Designing a minibinder for a Roseibium DUF1036 protein

The target is a DUF1036 domain-containing protein from Roseibium: MAAARLAVFLCAVALANTAEAGLRVCNGSVDLVNIAIGYETEDGLRTEGWWTITANACSQVLQEPLRQTKYYLHVADGFSESRLGGDITLCIREEKFVLYDGDQCWQRGLIEADFFQIETEGAEDWTVLLSYD

The starting minibinder is: MRVFYLRFFRDDDNYIVIVEDADTGEEYTFVLPGFSPFSNYDAWYDRESDEVYLRDLEKNRTYILSLRDKSVEVVPDQ

Predicted complex (target, then binder):
Amino acid sequence: MAAARLAVFLCAVALANTAEAGLRVCNGSVDLVNIAIGYETEDGLRTEGWWTITANACSQVLQEPLRQTKYYLHVADGFSESRLGGDITLCIREEKFVLYDGDQCWQRGLIEADFFQIETEGAEDWTVLLSYD
Amino acid sequence: MRVFYLRFFRDDDNYIVIVEDADTGEEYTFVLPGFSPFSNYDAWYDRESDEVYLRDLEKNRTYILSLRDKSVEVVPDQ
């Protein structure tokens, strides 16, 4: 009596999507900018620098889907002068860095810098376009 | 320094971008035929023309978004 047919459901549409979700920063000014970012992690508030972005170009600063609703951005020119005002003061260093906890910068031998707050509202991909005044 | 946000949404066969002035909150909406925000692209703003440029580096064409005219022009790069 009747052989049971096994319906092999081959849903092998493994679309290897290499889309670059994350945080993209575009420099619409005429000069180089240097970028530092900040965001909360389970190890504390992380700050990280530096990305150097030439005029009219973009950098994919974070290459994974965004998991926070708040990100912080510090923008400096080639003379280390801040080009963007800030909502919060966090710590940076002149050289490439990863830092945790944005407090007590001076006592830790670090530099205070103003960071602009970005509200992503849960978006996994966010583009910030910086423009010359 | 001025800051804009670009937010992309899929509508049927096309992406739509909302350009937001981060200081004023003013928003401008454009339909971008054939553009994908997941491809490699550059972006900038030209203050004199009041335009946002989106350069699709994979398809070698540029989308010119006029904030004044609320229009899109697509120009080949080659």
């Amino acid at each position: 009596m009747a052989a049971a047919r096994l319906a092999v459901f081959l849903c092998a549409v493994a679309l290897a999507n290499t889309a670059e979700a994350g945080l993209r920063v575009c420099n619409g000014s005429v000069d180089l900018v240097n970028i530092a970012i900040g965001y909360e992690t389970e190890d504390g508030l992380r700050t990280e620098g530096w990305w150097t972005i030439t005029a009219n170009a973009c950098s994919q600063v974070l290459q994974e889907p965004l998991r926070q609703t708040k990100y912080y951005l510090h923008v400096a020119d080639g003379f280390s002068e801040s080009r963007l005002g800030g909502d919060i003061t966090l710590c940076i260093r002149e050289e490439k860095f990863v830092l945790y906890d944005g407090d007590q910068c001076w006592q830790r031998g670090l530099i205070e810098a103003d960071f602009f707050q970005i509200e992503t509202e849960g978006a996994e991909d966010w583009t910030v376009l910086l423009s010359y005044d | 320094m001025r800051v804009f946000y670009l937010r992309f949404f899929r509508d049927d066969d096309n992406y739509i971008v909302i350009v937001e002035d981060a200081d004023t909150g003013e928003e401008y909406t454009f339909v971008l035929p054939g553009f994908s925000p997941f491809s490699n692209y550059d972006a900038w703003y030209d203050r004199e023309s009041d335009e946002v440029y989106l350069r699709d580096l994979e398809k070698n064409r540029t989308y010119i978004l006029s904030l004044r005219d609320k229009s899109v022009e697509v120009v080949p790069d080659q």

Every structure and binding outcome here comes from computation rather than experiment.

Problem: The binder's F4 and L6 pair through their backbones with target L129 and T127, and its V52 touches L129. Its Y41 rests on target R24 and hydrogen-bonds to T127. Would F4A, L6A, Y41R and V52A strengthen the grip?

Solution: No, the predicted grip is far weaker, and no reliable bound arrangement emerges. The alanines probably strip away hydrophobic packing, while arginine may repel target R24, though no swap is tested alone.

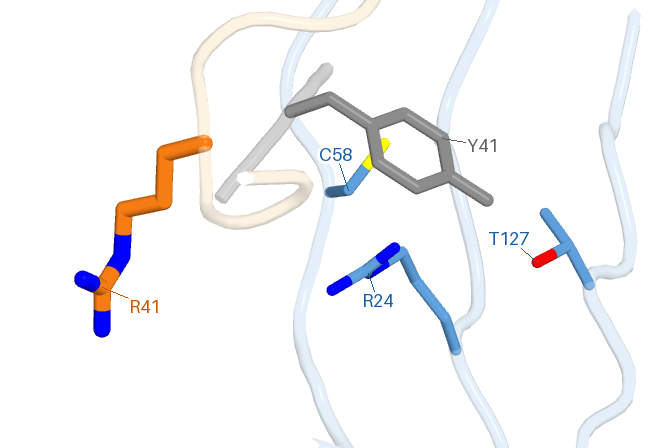
Y41R overlaid on the earlier pose, with the old side chain gray, the new one orange, and target R24, C58 and T127 blue. Only one of the repeated predictions is pictured each time, with dashes for its possible hydrogen bonds; only those that persist from model to model count as bonds in the text.

Problem: Binder S39, in a loop, hydrogen-bonds through its backbone to target R24, while binder S49 has no steady contact. Would S39G and S49T compromise the hold?

Solution: Unlikely; the modelled hold tightens, and this becomes the working design. G39 keeps the bond, T49 makes no lasting contact, and binder L6 gains target L129. Glycine may let the loop settle more comfortably, but either swap could be responsible.

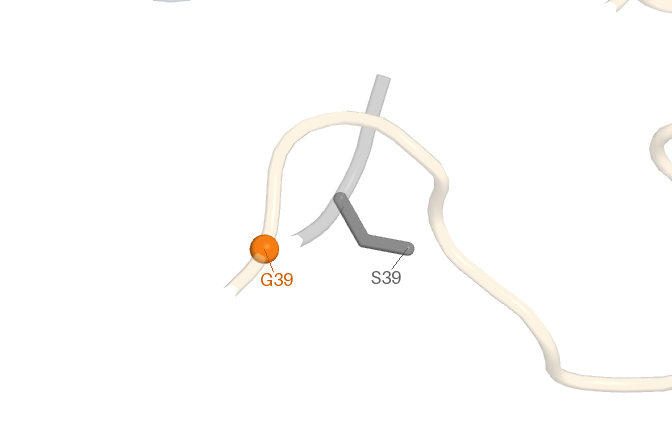
The binder's S39G swap.

Problem: Binder R7, in the first strand, lies against target W126. Does R7P tend to improve or spoil binding?

Solution: It is predicted to spoil it. P7 still touches W126, but proline lacks both a charge and a backbone NH, and may distort the strand that pairs with the target.

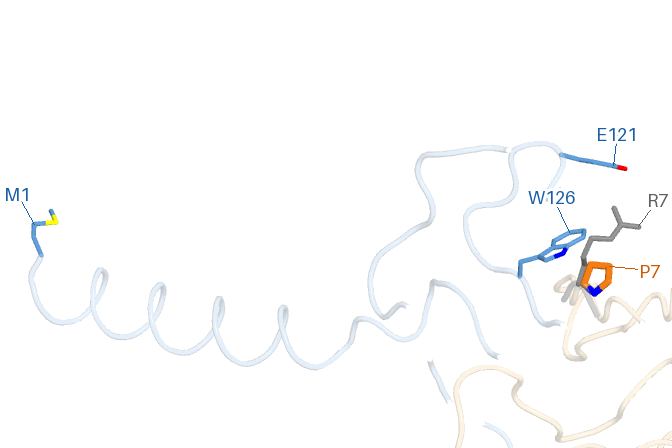
R7P with target M1, E121 and W126.

Problem: Farther along that strand, binder R10 has no steady target partner. Would R10K strengthen the grip?

Solution: No, computed binding stays roughly where it was, and R10 is retained. Lysine finds no partner either, and preserves the charge.

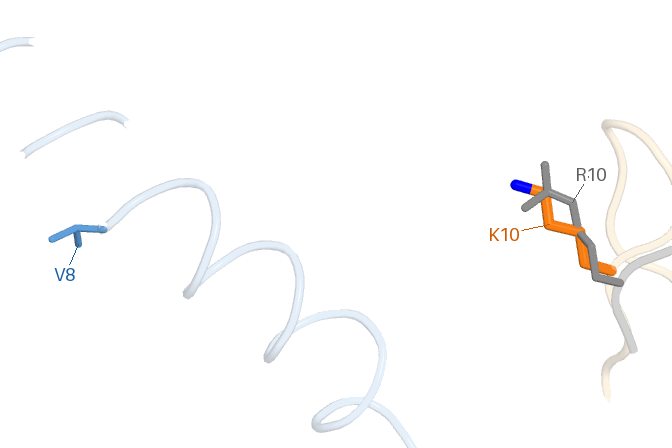
R10K with target V8.

Problem: Binder Y5, in the first strand, nestles against target I118, W126 and V128; binder Y53 has no regular contact. Would Y5E and Y53F compromise the hold?

Solution: Yes, the predicted hold weakens. E5 touches and hydrogen-bonds to W126 but loses I118 and V128, while F53 stays uninvolved. Contacts gained by binder M1, V3 and F38 do not compensate. A charged carboxylate probably suits this hydrophobic patch less well than a ring.

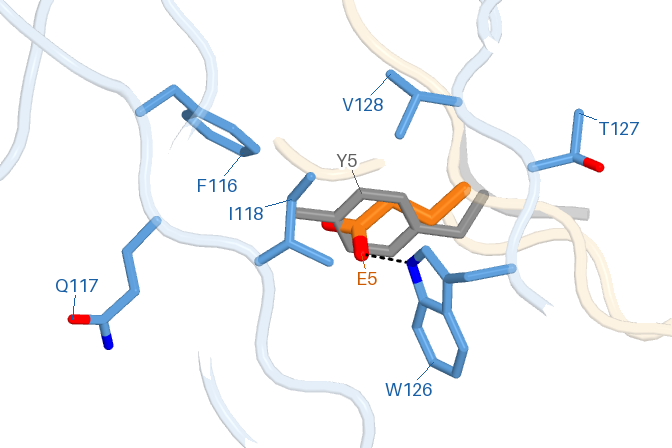
Y5E with target residues including I118, W126 and V128.

Problem: Binder L54, in the fifth strand, makes no lasting target contact. Does L54I tend to improve or spoil binding?

Solution: It seems to do neither in the model, so L54 stays. Isoleucine adds no contact, and binder L6 slips off target L129 without evident cost.

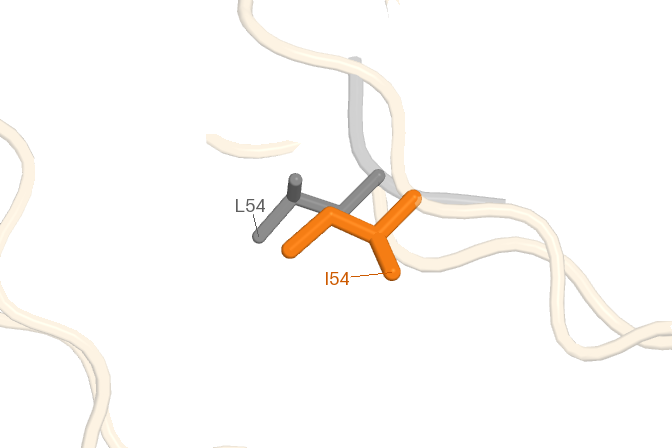
The binder's L54I swap.

Problem: Binder A22, in a loop, just grazes target F116. Would A22V strengthen the grip?

Solution: Yes, predicted binding strengthens, and V22 joins the working design. It still only brushes F116, while binder F38 gains target A21. A larger hydrophobic group may help seat the loop, but the contacts do not clearly explain the gain.

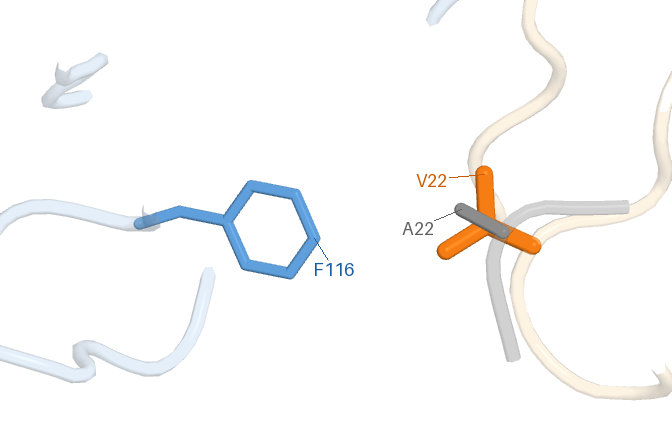
A22V with target F116.

Problem: Binder R7 leans on target W126, and binder E73, in the seventh strand, has no steady partner. Would R7K and E73R compromise the hold?

Solution: Unlikely; the computed hold stays about the same, and neither swap is kept. K7 preserves the W126 contact and R73 adds none. Lysine, also long and positively charged, plausibly does arginine's job against the aromatic ring.

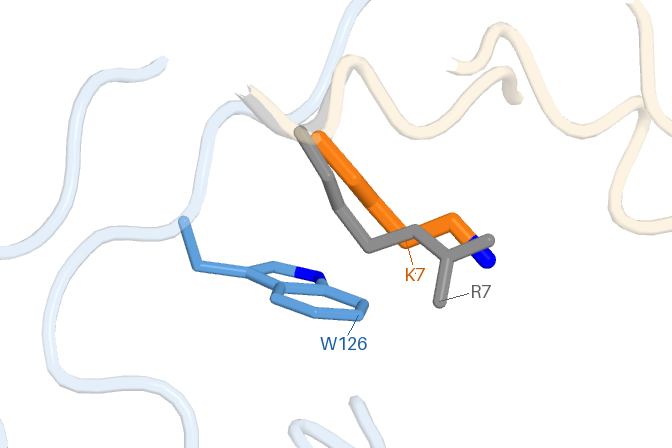
R7K with target W126.

Problem: Binder L6 touches target T127 and L129. Binder D42, in the fourth strand, meets target N56 and A57 and hydrogen-bonds to the C58 backbone. Do L6R and D42S tend to improve or spoil binding?

Solution: They are predicted to spoil it badly. R6 keeps its backbone pairing but loses L129, and S42 retains only N56. Binder P37 and Y41 also lose their backbone bonds to target R24. Disruption around positions 37 to 42 may outweigh a new salt bridge from binder R7 to target E121, though either swap could cause it.

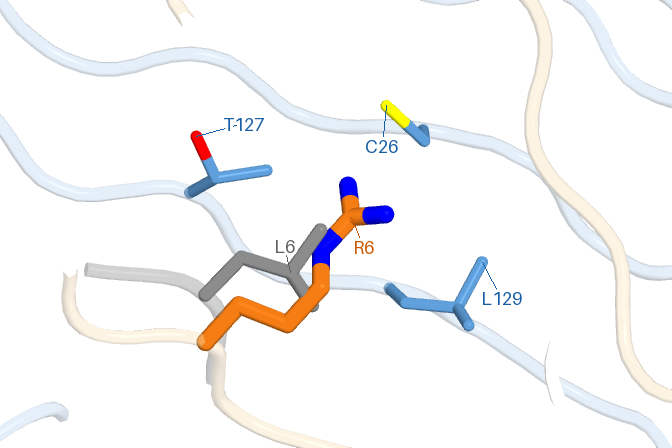
L6R with target C26, T127 and L129.

Problem: Binder M1 touches target V75, R83 and L130, and binder R2 pairs with target S131. Binder Y5 covers target I118, W126 and V128, sharing W126 with binder R7. Would M1G, R2Y, Y5F and R7Y strengthen the grip?

Solution: No, the modelled grip weakens sharply. G1 merely skims target S131. Y2 keeps its pairing and reaches target R83 and Y132, F5 adds target F116, and Y7 stays on W126. Losing methionine's packing or the arginines' charges may cost more than these additions return.

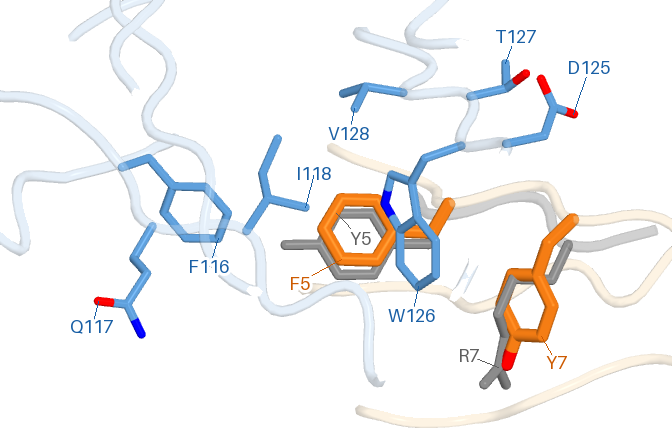
Y5F and R7Y with target residues including F116, I118, W126 and V128.

Problem: Binder F38, in a loop, lies across target E20, A21 and D125. Would F38K compromise the hold?

Solution: Unlikely; the expected hold is about the same, and F38 stays. K38 touches only E20, and binder M1 loses target V75. Attraction to this acidic area may offset the lost packing, or the ring may simply matter little.

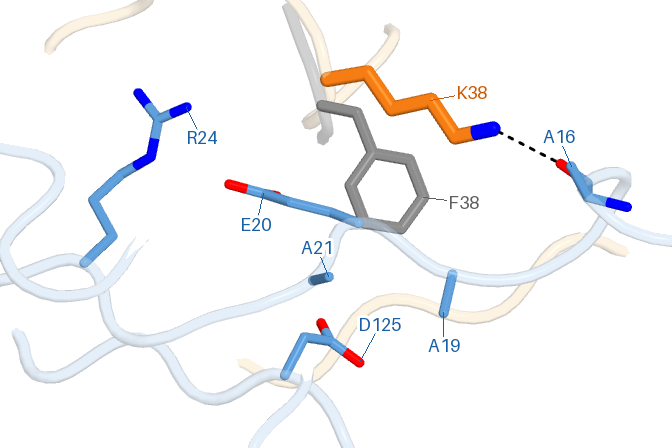
F38K with target residues including E20, A21 and D125.

Problem: Binder G39 bonds through its backbone to target R24. Does G39D tend to improve or spoil binding?

Solution: It tends to spoil predicted binding. Despite their opposite charges, D39 hardly reaches R24; the backbone bond disappears, and binder F38 loses target A21. Since serine and glycine both support that bond, aspartate's size or charge probably shifts the loop.

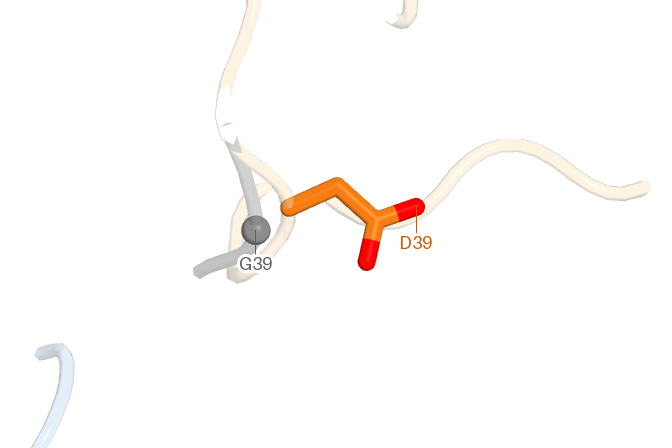
The binder's G39D swap.

Problem: Binder Y5 covers target I118, W126 and V128, and binder F38 meets target E20, A21 and D125. Binder Y41 bonds to target R24 and T127, while binder I18 has no steady contact. Would Y5H, I18T, F38Y and Y41W strengthen the grip?

Solution: No, computed binding is roughly unchanged, and none is kept. H5 loses I118, T18 stays uninvolved, and Y38 trades D125 for target A19. W41 gives up the T127 hydrogen bond but spreads over target R24, C26, C58 and T127. Gains and losses may cancel.

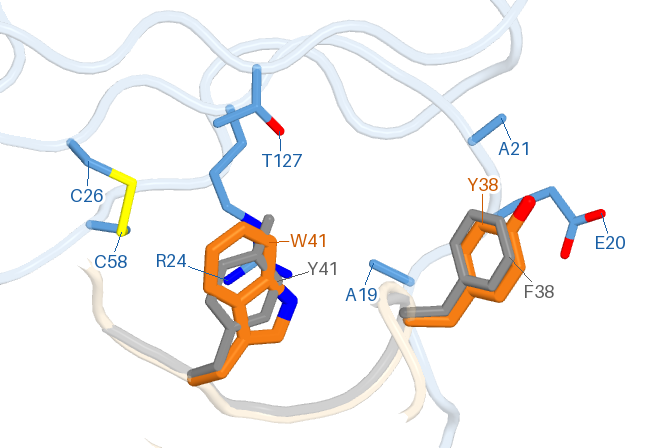
F38Y and Y41W with target A19, E20, A21, R24, C26, C58 and T127.

Problem: Binder Y5 and F38 sit as before, binder V22 brushes target F116, and binder D42 engages target N56, A57 and C58. Would Y5V, V22Y, F38Y and D42W compromise the hold?

Solution: Yes, the predicted hold is far weaker. V5 keeps only target I118, W42 loses the C58 backbone bond, and binder P37, A43 and W44 lose contacts too. Y22 engages target F116, I118 and E119, and Y38 reaches target A19. The losses at positions 5 and 42 plausibly dominate.

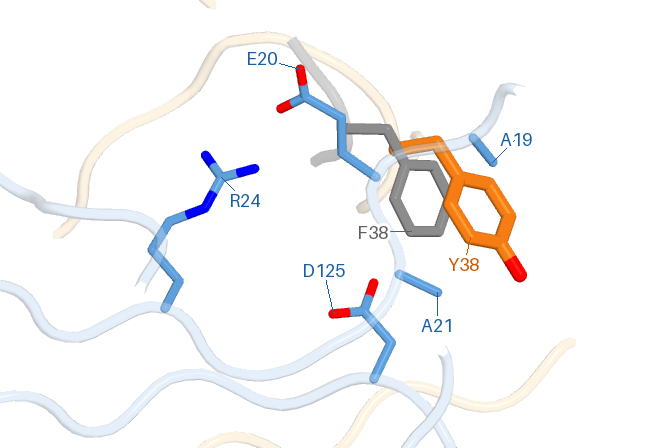
F38Y with target A19, E20, A21, R24 and D125.

Problem: Binder L6 rests on target T127 and L129, and binder D42 bonds to the target's C58 backbone. Do L6Y and D42T tend to improve or spoil binding?

Solution: They greatly spoil modelled binding. Y6 keeps leucine's contacts, but T42 touches only target N56, and binder P37 again loses target R24. This points toward aspartate's importance, although position 42 has not been changed alone.

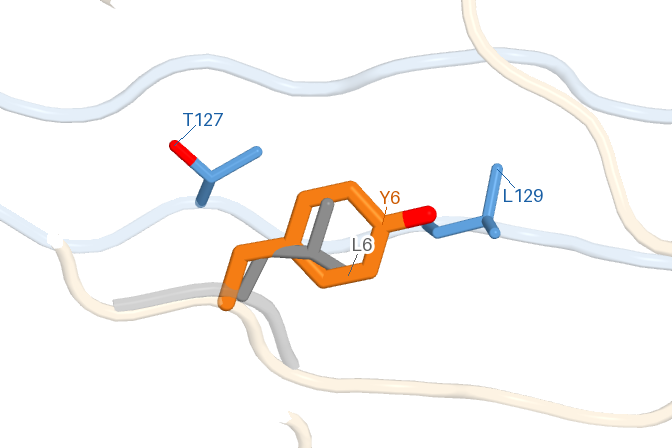
L6Y with target T127 and L129, the old binder overlaid on the new pose.

Problem: Binder R7 sits against target W126. Would R7F strengthen the grip?

Solution: No, it weakens the predicted grip. F7 still meets W126 and binder R47 gains target D133, but binder Y5 loses target I118. With lysine tolerated and proline not, this position seems to prefer a flexible, positive side chain.

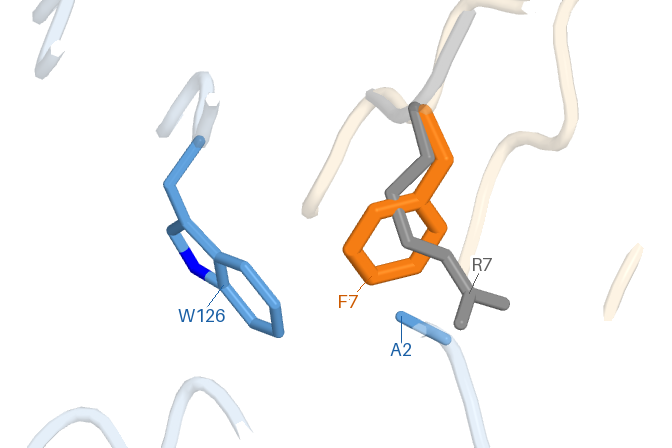
R7F with target A2 and W126, the old binder overlaid on the new pose.

Problem: Binder Y41 rests on target R24, bonds to it through the backbone, and hydrogen-bonds to target T127. Binder D11, S36 and D50 have no steady contacts. Would D11V, S36N, Y41W and D50R compromise the hold?

Solution: Unlikely; the computed hold tightens, and all four enter the working design. W41 keeps the R24 bond and lies against target R24, C58 and T127, while binder R47 gains target D133. The broader ring may help, but it also appeared in a design that made no gain. The other swaps, though still without contacts, could contribute through charge or shape.

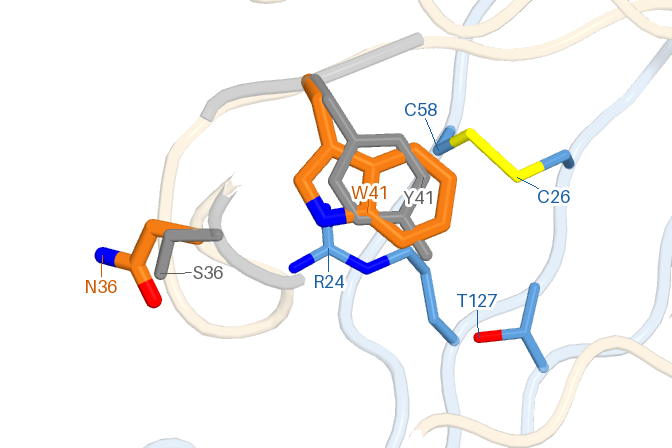
Y41W and S36N with target R24, C26, C58 and T127.

This last design is the best overall, with far stronger predicted binding than the start. It carries D11V, A22V, S36N, S39G, Y41W, S49T and D50R: MRVFYLRFFRVDDNYIVIVEDVDTGEEYTFVLPGFNPFGNWDAWYDRETREVYLRDLEKNRTYILSLRDKSVEVVPDQ

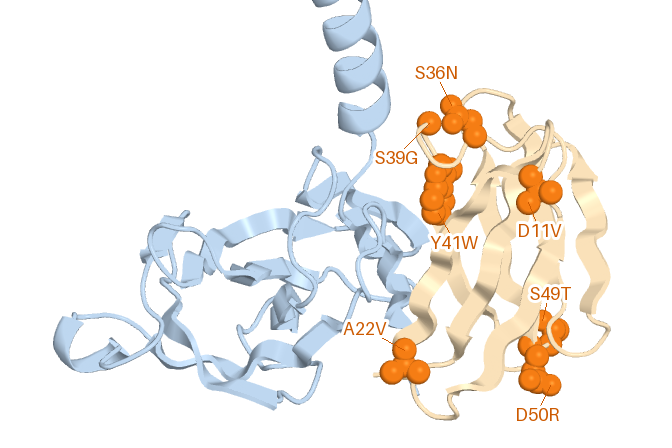
The final complex, with the target pale blue, the binder pale orange, and side chains that differ from the start as orange spheres.

The predictions favor a binder whose first strand pairs, through positions 2, 4 and 6, with target S131, L129 and T127. They favor hydrophobic side chains at binder positions 1, 4, 6 and 52 and a ring at 5, although that evidence comes from combined swaps. Position 7 does best with arginine or lysine beside target W126, and valine beats alanine at 22.

Around target R24 and C58, the predictions favor glycine at binder position 39, a large aromatic at 41 and aspartate at 42, while 38 is more forgiving. They argue against proline or phenylalanine at 7, an acidic residue at 5 or 39, trimming several hydrophobic contacts to alanine, and giving up hydrogen bonds to R24 and C58 for extra contacts elsewhere.